# Fitting an antibody to a Paracoccus XRE regulator

How does an antibody grip a surface where small residues and loop backbone lie among long, charged side chains? It has to fit closely while finding partners for the polar groups it covers. That is the problem at this site on a DNA-binding XRE family transcriptional regulator from Paracoccus, whose sequence here may represent just one domain. All the structures and binding outcomes below come from computation, and none has been measured.

Target sequence: MRFRIKEHRTRLGWTQDHLAKASGLTKGYLSLLEHGKRDPSAEALRSLAAAFGVDVTEMIEPDSAEAQDAIDHLAVYMKLDPEDKVAVSRIARKMLPNGDP

Starting antibody Fv: VH: EVQLLESGGRLVQPGGSLTLSCAASGFTFSDYPMSWLRQAPGKGLEWVSGIEPDPDNIYYAASVKGRFTISRDNSKNTLYLQMNSLTADDTAVYYCAKNLDPYIPSYGFDYWGQGTLVTVSS VL: DIQMTQSPSTLSASVGDRVNITCRASQSITNFLAWYQQKPGKAPKFLMYKASTLHTGVPSRFSGSGSGTEFTLTISSLQPDDFATYYCQHQDADSLTFGQGTKVEIK

The predicted pose of the binder on its target:
């Protein structure tokens, strides 16, 4: 799975030094992430998305149709009010297959 | 358990030189950024220098840049601070500190050594 | 570049009191703030990070709040072990700044 780090940094005209300051990540880590030598942690991804001013879903380049569907669902979910997020989560959990007959 | 033990602090004359060492154990030293911090007697905390796992990524406070050199030996789990051209303003307890997270320095320093005292006096 | 200003500089309190310590940043640091406790002759002890996430082993009477430029450390019921100096700290890749400290003393 690829992450759109260099793409967003370049869009904003930022150096890696600028991104390190804005995201709170080490410069060495950012170099590893941009070169695909390491995947970002969930917290690192959130910090990068916040620094770029984008949703976390805009950080991910899906590698399958199923991954794209999951990202599309997450993008909608992230825009919901807190009460609606709770309601959607309850409905989704109720639809999970049981270890039924 | 994580342990950091500083050594090498002593009395030196102004203009002198000194090397501090910090022996690290209880974690994968080579994965973590490390820093030196200091605290002058009766004063607050001041960051001095930091070094990433990639030793080419080195940072200094303006007050020490050009005079101090941070380094690390990952095979010996040891952090160093070479201090040159010392002045009375460098008198402090020097702490070795480990960042909480290997990649996110903004999370702060979760383990600190007990400190070593450097006194610069004529 | 970024200044961290703590208030008050000194605070007198009794065991059982609720204590609030404020840290103000000269510009937005989002939630990139840590808190430390230091007793005389000892190294600083890590309390929390991301403004409000308690470090492992820190008593639940400690809490943190804030985002942007103003942050608060709260001790809900002061204990004898809590008389110390408290520092806030901000760090990004090349900027690391501590507040000047808040000393919490016995009233």
């Amino acid at each position: 799975m690829r992450f759109r780090i260099k793409e967003h940094r370049t869009r904003l005209g930022w150096t890696q030094d600028h991104l390190a300051k804005a995201s709170g990540l080490t410069k060495g880590y950012l170099s590893l992430l941009e070169h695909g030598k390491r995947d970002p942690s969930a917290e690192a991804l959130r910090s990068l998305a916040a620094a770029f001013g984008v949703d976390v879903t805009e950080m991910i380049e899906p590698d399958s149709a199923e991954a794209q569907d999951a990202i599309d669902h997450l993008a909608v979910y992230m825009k919901l009010d807190p009460e609606d997020k709770v309601a959607v989560s309850r409905i989704a959990r109720k639809m999970l297959p049981n270890g039924d007959p | 358990e994580v342990q950091l033990l500083e050594s090498g602090g002593r009395l030196v004359q102004p203009g002198g030189s000194l090397t501090l060492s910090c022996a690290a154990s209880g974690f994968t030293f080579s994965d973590y950024p490390m820093s030196w911090l200091r605290q002058a007697p009766g004063k607050g905390l001041e960051w001095v220098s930091g070094i990433e796992p990639d030793p080419d990524n080195i940072y200094y406070a303006a007050s020490v840049k050009g005079r101090f050199t941070i380094s690390r030996d990952n095979s010996k789990n040891t952090l160093y601070l070479q201090m040159n051209s010392l002045t009375a303003d460098d008198t402090a307890v020097y702490y070795c500190a480990k960042n909480l997270d290997p990649y996110i320095p903004s999370y702060g320093f979760d383990y600190w050594g007990q400190g070593t005292l450097v006194t610069v006096s004529s | 570049d970024i200044q961290m200003t703590q208030s008050p500089s000194t605070l007198s309190a009794s065991v059982g009191d609720r204590v609030n310590i404020t840290c103000r940043a000269s510009q937005s640091i989002t939630n990139f703030l840590a808190w430390y406790q230091q007793k005389p002759g000892k190294a600083p002890k890590f309390l929390m990070y991301k403004a409000s996430t308690l470090h492992t082993g820190v008593p639940s009477r400690f809490s943190g709040s804030g985002s942007g430029t103003e942050f608060t450390l709260t001790i809900s019921s002061l204990q004898p072990d809590d008389f110390a100096t408290y520092y806030c700290q901000h760090q990004d890749a090349d900027s690391l700044t501590f507040g000047q400290g808040t000393k919490v003393e016995i009233k």

Residues are numbered sequentially along each chain, not by an antibody numbering scheme. The site centres on the target's Gly24–Leu25–Thr26 loop, flanked by helices carrying Lys21 and Lys27, with Arg38 and Glu43 also within reach. Initially, the heavy-chain CDR-H3 loop spans Gly24 to Thr26 and reaches Tyr29, Arg38 and Glu43, while light-chain residues cover Ala20, Lys21, Ser23 and Gly24.

## Heavy-chain S106N

Would S106N make the binder hold the target more firmly? No, the predicted hold is weaker. Ser106, in CDR-H3, only grazes target Gly24, and with asparagine there is no reliable model of the complex. The larger side chain may lack room. The starting design stays.

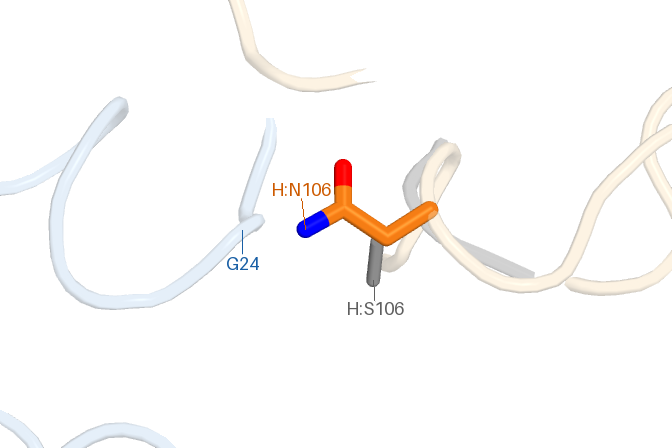
Heavy-chain S106N near target Gly24, with the old side chain gray, the new one orange and target residues blue. In every panel, a dashed line is a polar contact in that particular model; the discussion ignores those that don't recur across predictions.

## Heavy-chain E52R

Would you expect E52R to destabilise the complex? Yes, it is predicted to. Glu52, in CDR-H2, rests on target Thr26 and hydrogen-bonds to the backbone of Lys27 and Gly28. The arginine design has no dependable pose, but chemistry suggests a cause: a carboxylate accepts bonds from backbone NH groups, which arginine's side chain cannot do. Glu52 remains.

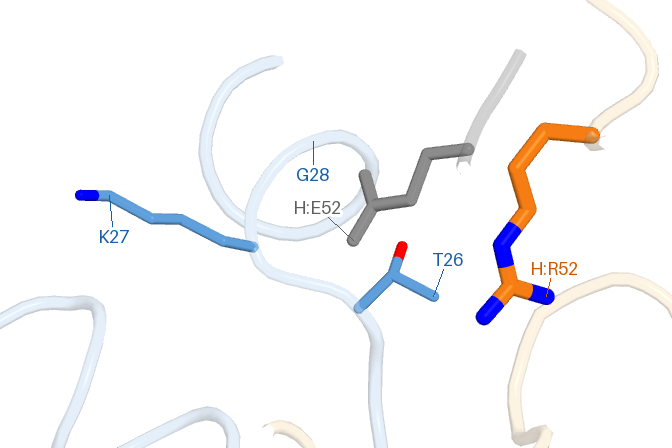
Heavy-chain E52R beside target Thr26, Lys27 and Gly28.

## Heavy-chain Y107L

Would Y107L make the binder better? Probably not; it looks worse in the prediction. Tyr107, in CDR-H3, lies against target Glu43 and hydrogen-bonds to it. The leucine design cannot be placed with confidence, and having no polar group for that carboxylate is a plausible reason. The replacement is dropped.

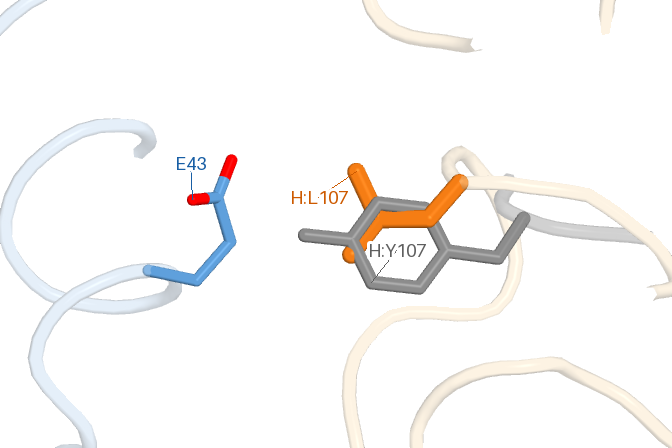
Heavy-chain Y107L beside target Glu43.

## Heavy-chain I58T/P105V

With I58T/P105V, would the grip be firmer? Yes, a firmer grip is predicted. Position 58, in CDR-H2, has no lasting target contact with either residue. In CDR-H3, Pro105 lies against target Gly24, Leu25 and Thr26, whereas Val105 makes a backbone-to-backbone hydrogen bond with Gly24. Ser106 gains such a bond too, and light-chain Phe32 now meets target Ala22.

Valine has the backbone NH that proline lacks, which may help the two loops pair, although neither replacement is tested alone. Both carry forward in the best design so far.

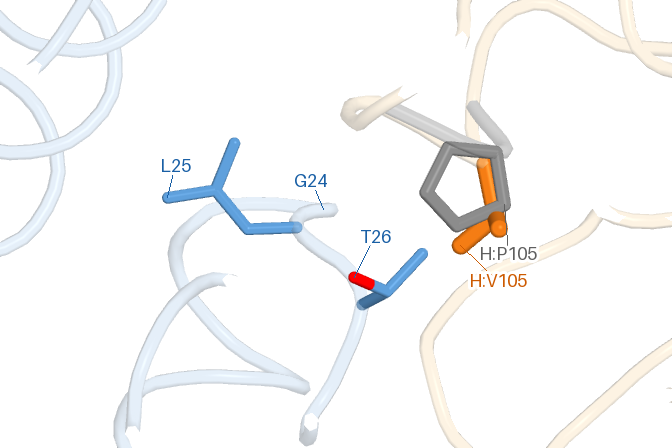
Heavy-chain P105V beside target Gly24, Leu25 and Thr26.

## Heavy-chain Y59K

Is Y59K likely to destabilise the complex? No, computed stability stays about the same. Tyr59, in CDR-H2, leans on target Lys27. Lysine puts a like charge near that residue, and heavy-chain Glu52 loses its bond to the Lys27 backbone. These unfavorable-looking changes do not explain the even result. Tyr59 is retained.

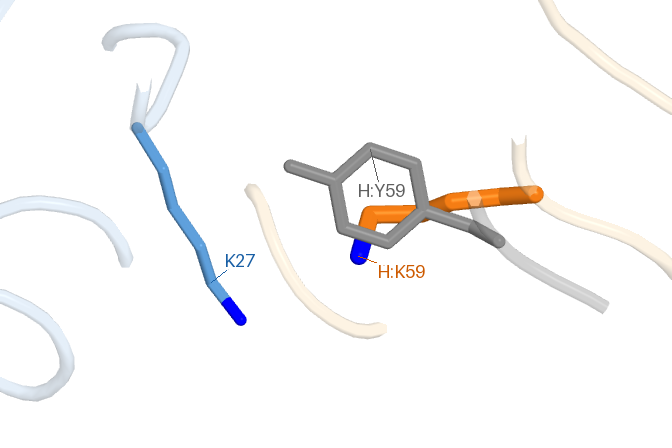
Heavy-chain Y59K beside target Lys27.

## Light-chain A93I

Would A93I improve the binder? Probably not; predicted binding looks unchanged. Ala93, in CDR-L3, touches target Ala20 and Lys27, while isoleucine touches Ala20, Lys21 and Thr26. Heavy-chain Glu52 gains contact with Lys27, but light-chain Phe32 loses Ala22 and Gly24. The gains and losses may cancel, and Ala93 stays.

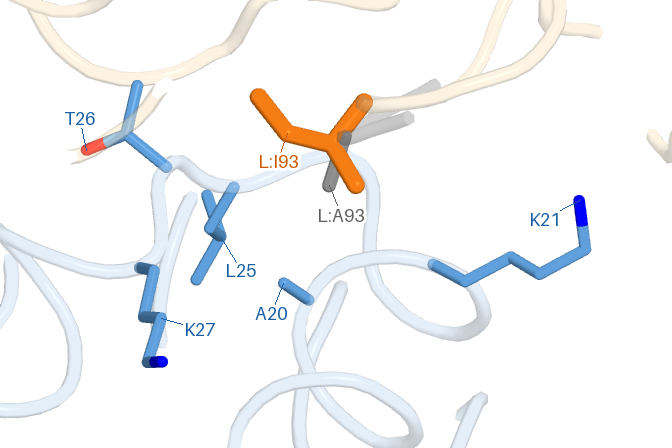
Light-chain A93I with target Ala20, Lys21, Leu25, Thr26 and Lys27.

## Heavy-chain N57L

Would the binder hold on more tightly with N57L? Yes, it is predicted to. Asparagine and leucine at this CDR-H2 position both just brush target Gly28, so the contacts do not account for the gain. Leu57 joins the best design so far.

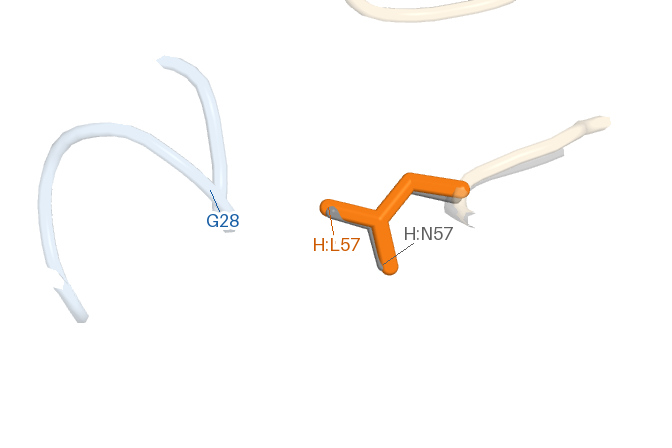
Heavy-chain N57L near target Gly28.

## Light-chain F32L

Should F32L destabilise the complex? Yes, and the predicted loss is large. Phe32, in CDR-L1, covers target Ala22, Ser23 and Gly24, while leucine keeps no stable contact. Light-chain Asp94 also loses a salt bridge to Lys27, although heavy-chain Glu52 gains contact with that lysine. A broad ring seems to reach these small residues where a shorter, branched side chain cannot. Phe32 remains.

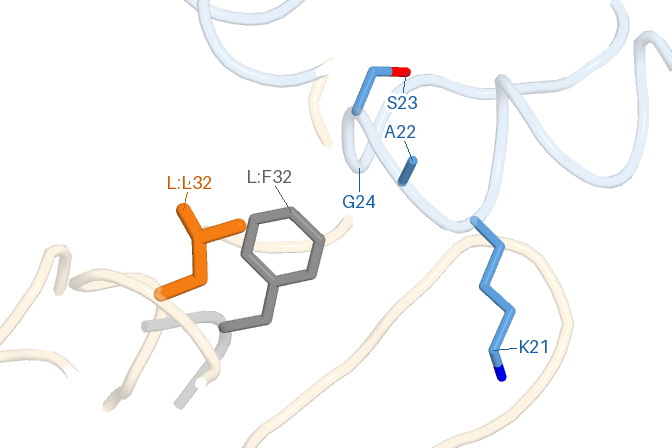
Light-chain F32L with target Lys21, Ala22, Ser23 and Gly24.

## Heavy-chain S106N again

Would S106N make the best design so far better? Probably not; the prediction is worse. Ser106 now has a backbone hydrogen bond with target Gly24, which asparagine exchanges for glancing contact with Ser23 and Gly24. Heavy-chain Glu52 and Leu57 settle against Lys27, but light-chain Phe32 loses Ala22, Ser23 and Gly24. The extra bulk appears to displace that ring, and serine is kept.

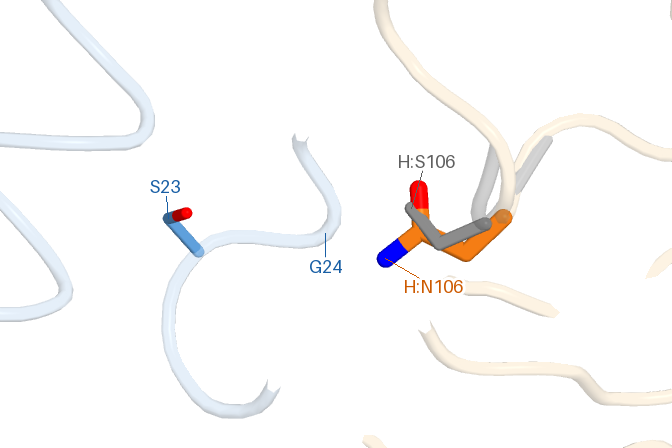
Heavy-chain S106N beside target Ser23 and Gly24.

## Heavy-chain L57K/Y59L

Would L57K/Y59L tighten the hold? No, it is modelled as about as firm as before. Lys57 lies against target Lys27 and Gly28, where leucine only skims Gly28. Leu59 gives up tyrosine's faint contact with Lys27. The effects may offset each other or both be small. Neither replacement carries forward.

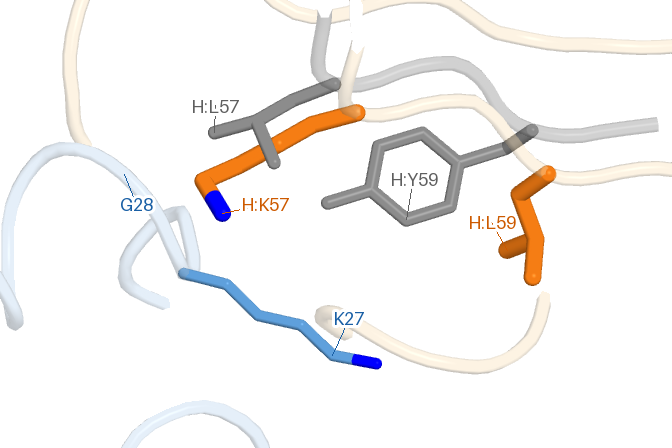
Heavy-chain L57K/Y59L near target Lys27 and Gly28.

## Heavy-chain S106L

Would you expect S106L to weaken the complex? Yes, the model makes it far less stable. Leucine and neighboring Val105 both press on target Gly24, but serine's backbone bond is gone, and light-chain Phe32 again loses Ala22, Ser23 and Gly24. Since polar asparagine and nonpolar leucine both disturb the ring, size is the likelier problem. Ser106 stays.

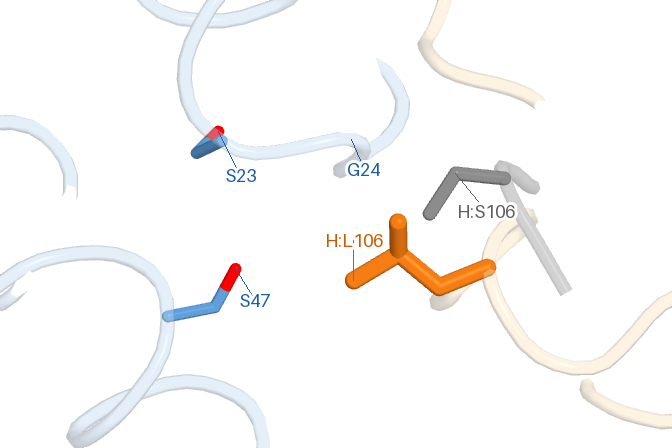
Heavy-chain S106L with target Ser23, Gly24 and Ser47.

## Heavy-chain F109L

Would F109L give a better binder? Probably, yes: predicted binding improves. Neither residue at this CDR-H3 position has a persistent target contact, but heavy-chain Ser106 now nestles against target Gly24. The smaller side chain may act indirectly by letting the loop settle. Leu109 becomes part of the best design so far.

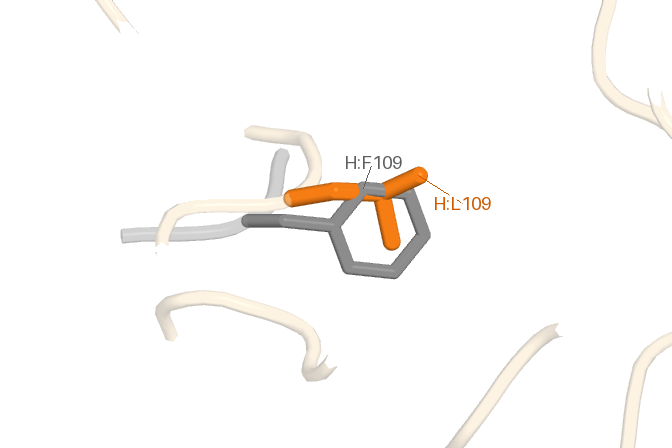
Heavy-chain F109L, with no target residue close enough to be drawn.

## Heavy-chain P33A/S106R

With P33A/S106R, would the target be held more firmly? No, the predicted hold is far weaker. In CDR-H1, alanine loses proline's slight touch on target Thr26. Arg106 bonds to the backbone of Lys21 and Ala22 and lies on Ser23 and Gly24, but lacks serine's backbone bond to Gly24. Val105 gains contact with Gly24, while heavy-chain Tyr59 loses Lys27 and light-chain Phe32 loses Ala22 and Ser23.

This resembles the earlier crowding at position 106, although P33A may contribute. Both replacements are dropped.

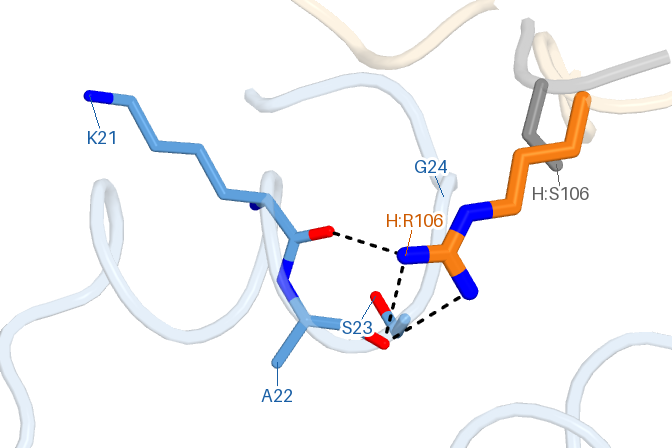
Heavy-chain S106R with target Lys21, Ala22, Ser23 and Gly24.

## Heavy-chain Y107H

Would Y107H destabilise the complex? No, stability is expected to stay much the same. Histidine gives up tyrosine's packing against target Glu43 but preserves a hydrogen bond to it. Taken with the leucine result, this suggests that the bond matters more than the packing. Tyr107 is retained.

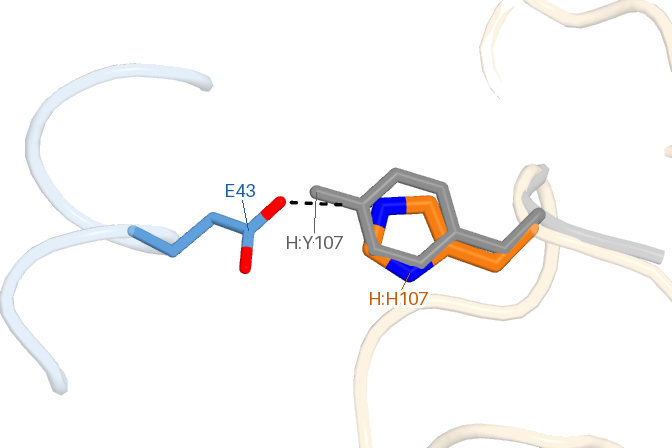
Heavy-chain Y107H beside target Glu43.

## Heavy-chain S106Y

Would S106Y make the binder better? Probably not; the computed result is far worse. Tyrosine bonds to the backbone of target Lys21 and covers Ser23 and Gly24, but serine's backbone bond to Gly24 disappears. Light-chain Phe32 loses Ala22, and both heavy-chain Tyr59 and light-chain Ala93 lose Lys27. The new contacts apparently cannot repay the disturbance, so Ser106 stays.

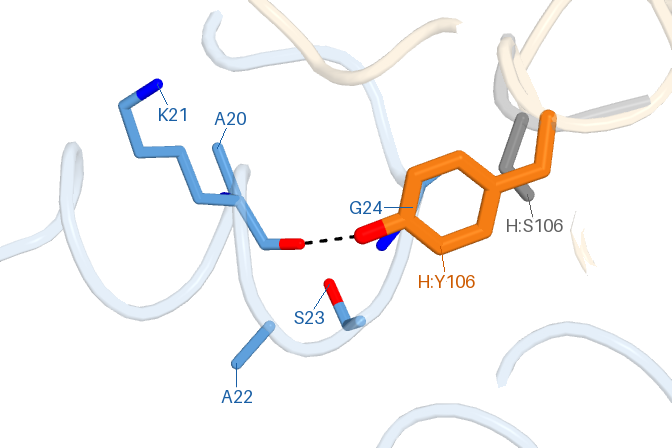
Heavy-chain S106Y with target Ala20, Lys21, Ala22, Ser23 and Gly24.

## Heavy-chain Y59I/light-chain F32Y

Would heavy-chain Y59I with light-chain F32Y strengthen the grip? No, it is predicted to loosen. Ile59 loses tyrosine's contact with target Lys27. Tyr32 still covers Ser23 and Gly24 and adds hydrogen bonds to the backbone of Ala22 and Ser23, but no longer packs against Ala22. Light-chain Asp94 loses its salt bridge to Lys21.

The earlier tolerance at position 59 casts suspicion on the added hydroxyl, but this design cannot separate the replacements. Neither is kept.

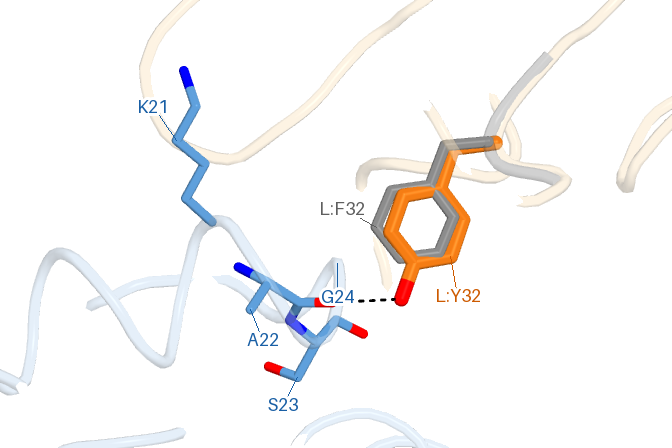
Light-chain F32Y with target Lys21, Ala22, Ser23 and Gly24.

## The resulting design

The best design overall carries heavy-chain N57L/I58T/P105V/F109L and the original light chain. It is predicted to bind far better than the starting antibody, with moderate confidence in the modelled interface.

Final sequence: VH: EVQLLESGGRLVQPGGSLTLSCAASGFTFSDYPMSWLRQAPGKGLEWVSGIEPDPDLTYYAASVKGRFTISRDNSKNTLYLQMNSLTADDTAVYYCAKNLDPYIVSYGLDYWGQGTLVTVSS VL: DIQMTQSPSTLSASVGDRVNITCRASQSITNFLAWYQQKPGKAPKFLMYKASTLHTGVPSRFSGSGSGTEFTLTISSLQPDDFATYYCQHQDADSLTFGQGTKVEIK

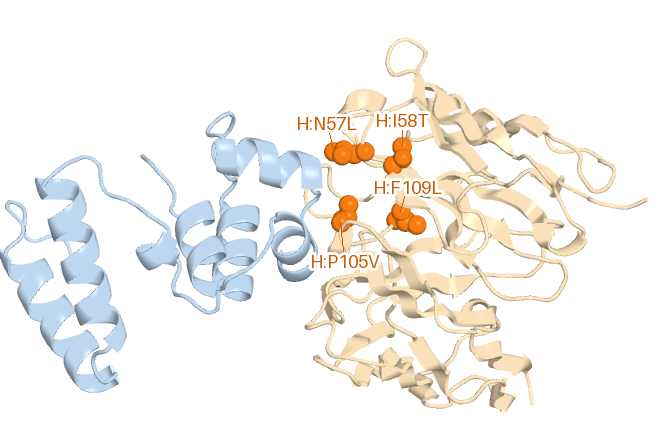
The whole final complex, with the target pale blue, the binder pale orange and side chains that differ from the start as orange spheres.

## What this target wants from a binder

The predictions favor close backbone pairing with the target's central loop: heavy-chain Tyr103 with Thr26, and Val105 and Ser106 with Gly24. They favor a small side chain at 106, where every larger one tried fares worse, and a phenylalanine ring at light-chain 32 to cover Ala22, Ser23 and Gly24.

Around this core, they favor an acceptor such as heavy-chain Glu52 for the backbone of target Lys27 and Gly28, and a donor such as tyrosine or histidine at heavy-chain 107 for Glu43. In the model, light-chain Asp92 pairs with Lys21 and Asp94 with both lysines, while heavy-chain Tyr103 bonds to Arg38 and Ile104 rests on Leu25, though these four are never varied. Leucine is favored at heavy-chain 57 and 109 despite little or no target contact. Heavy-chain 59 and light-chain 93 appear more tolerant.

The predictions argue against arginine at heavy-chain 52, leucine at heavy-chain 107 or light-chain 32, and above all extra bulk at heavy-chain 106, even when it brings new hydrogen bonds.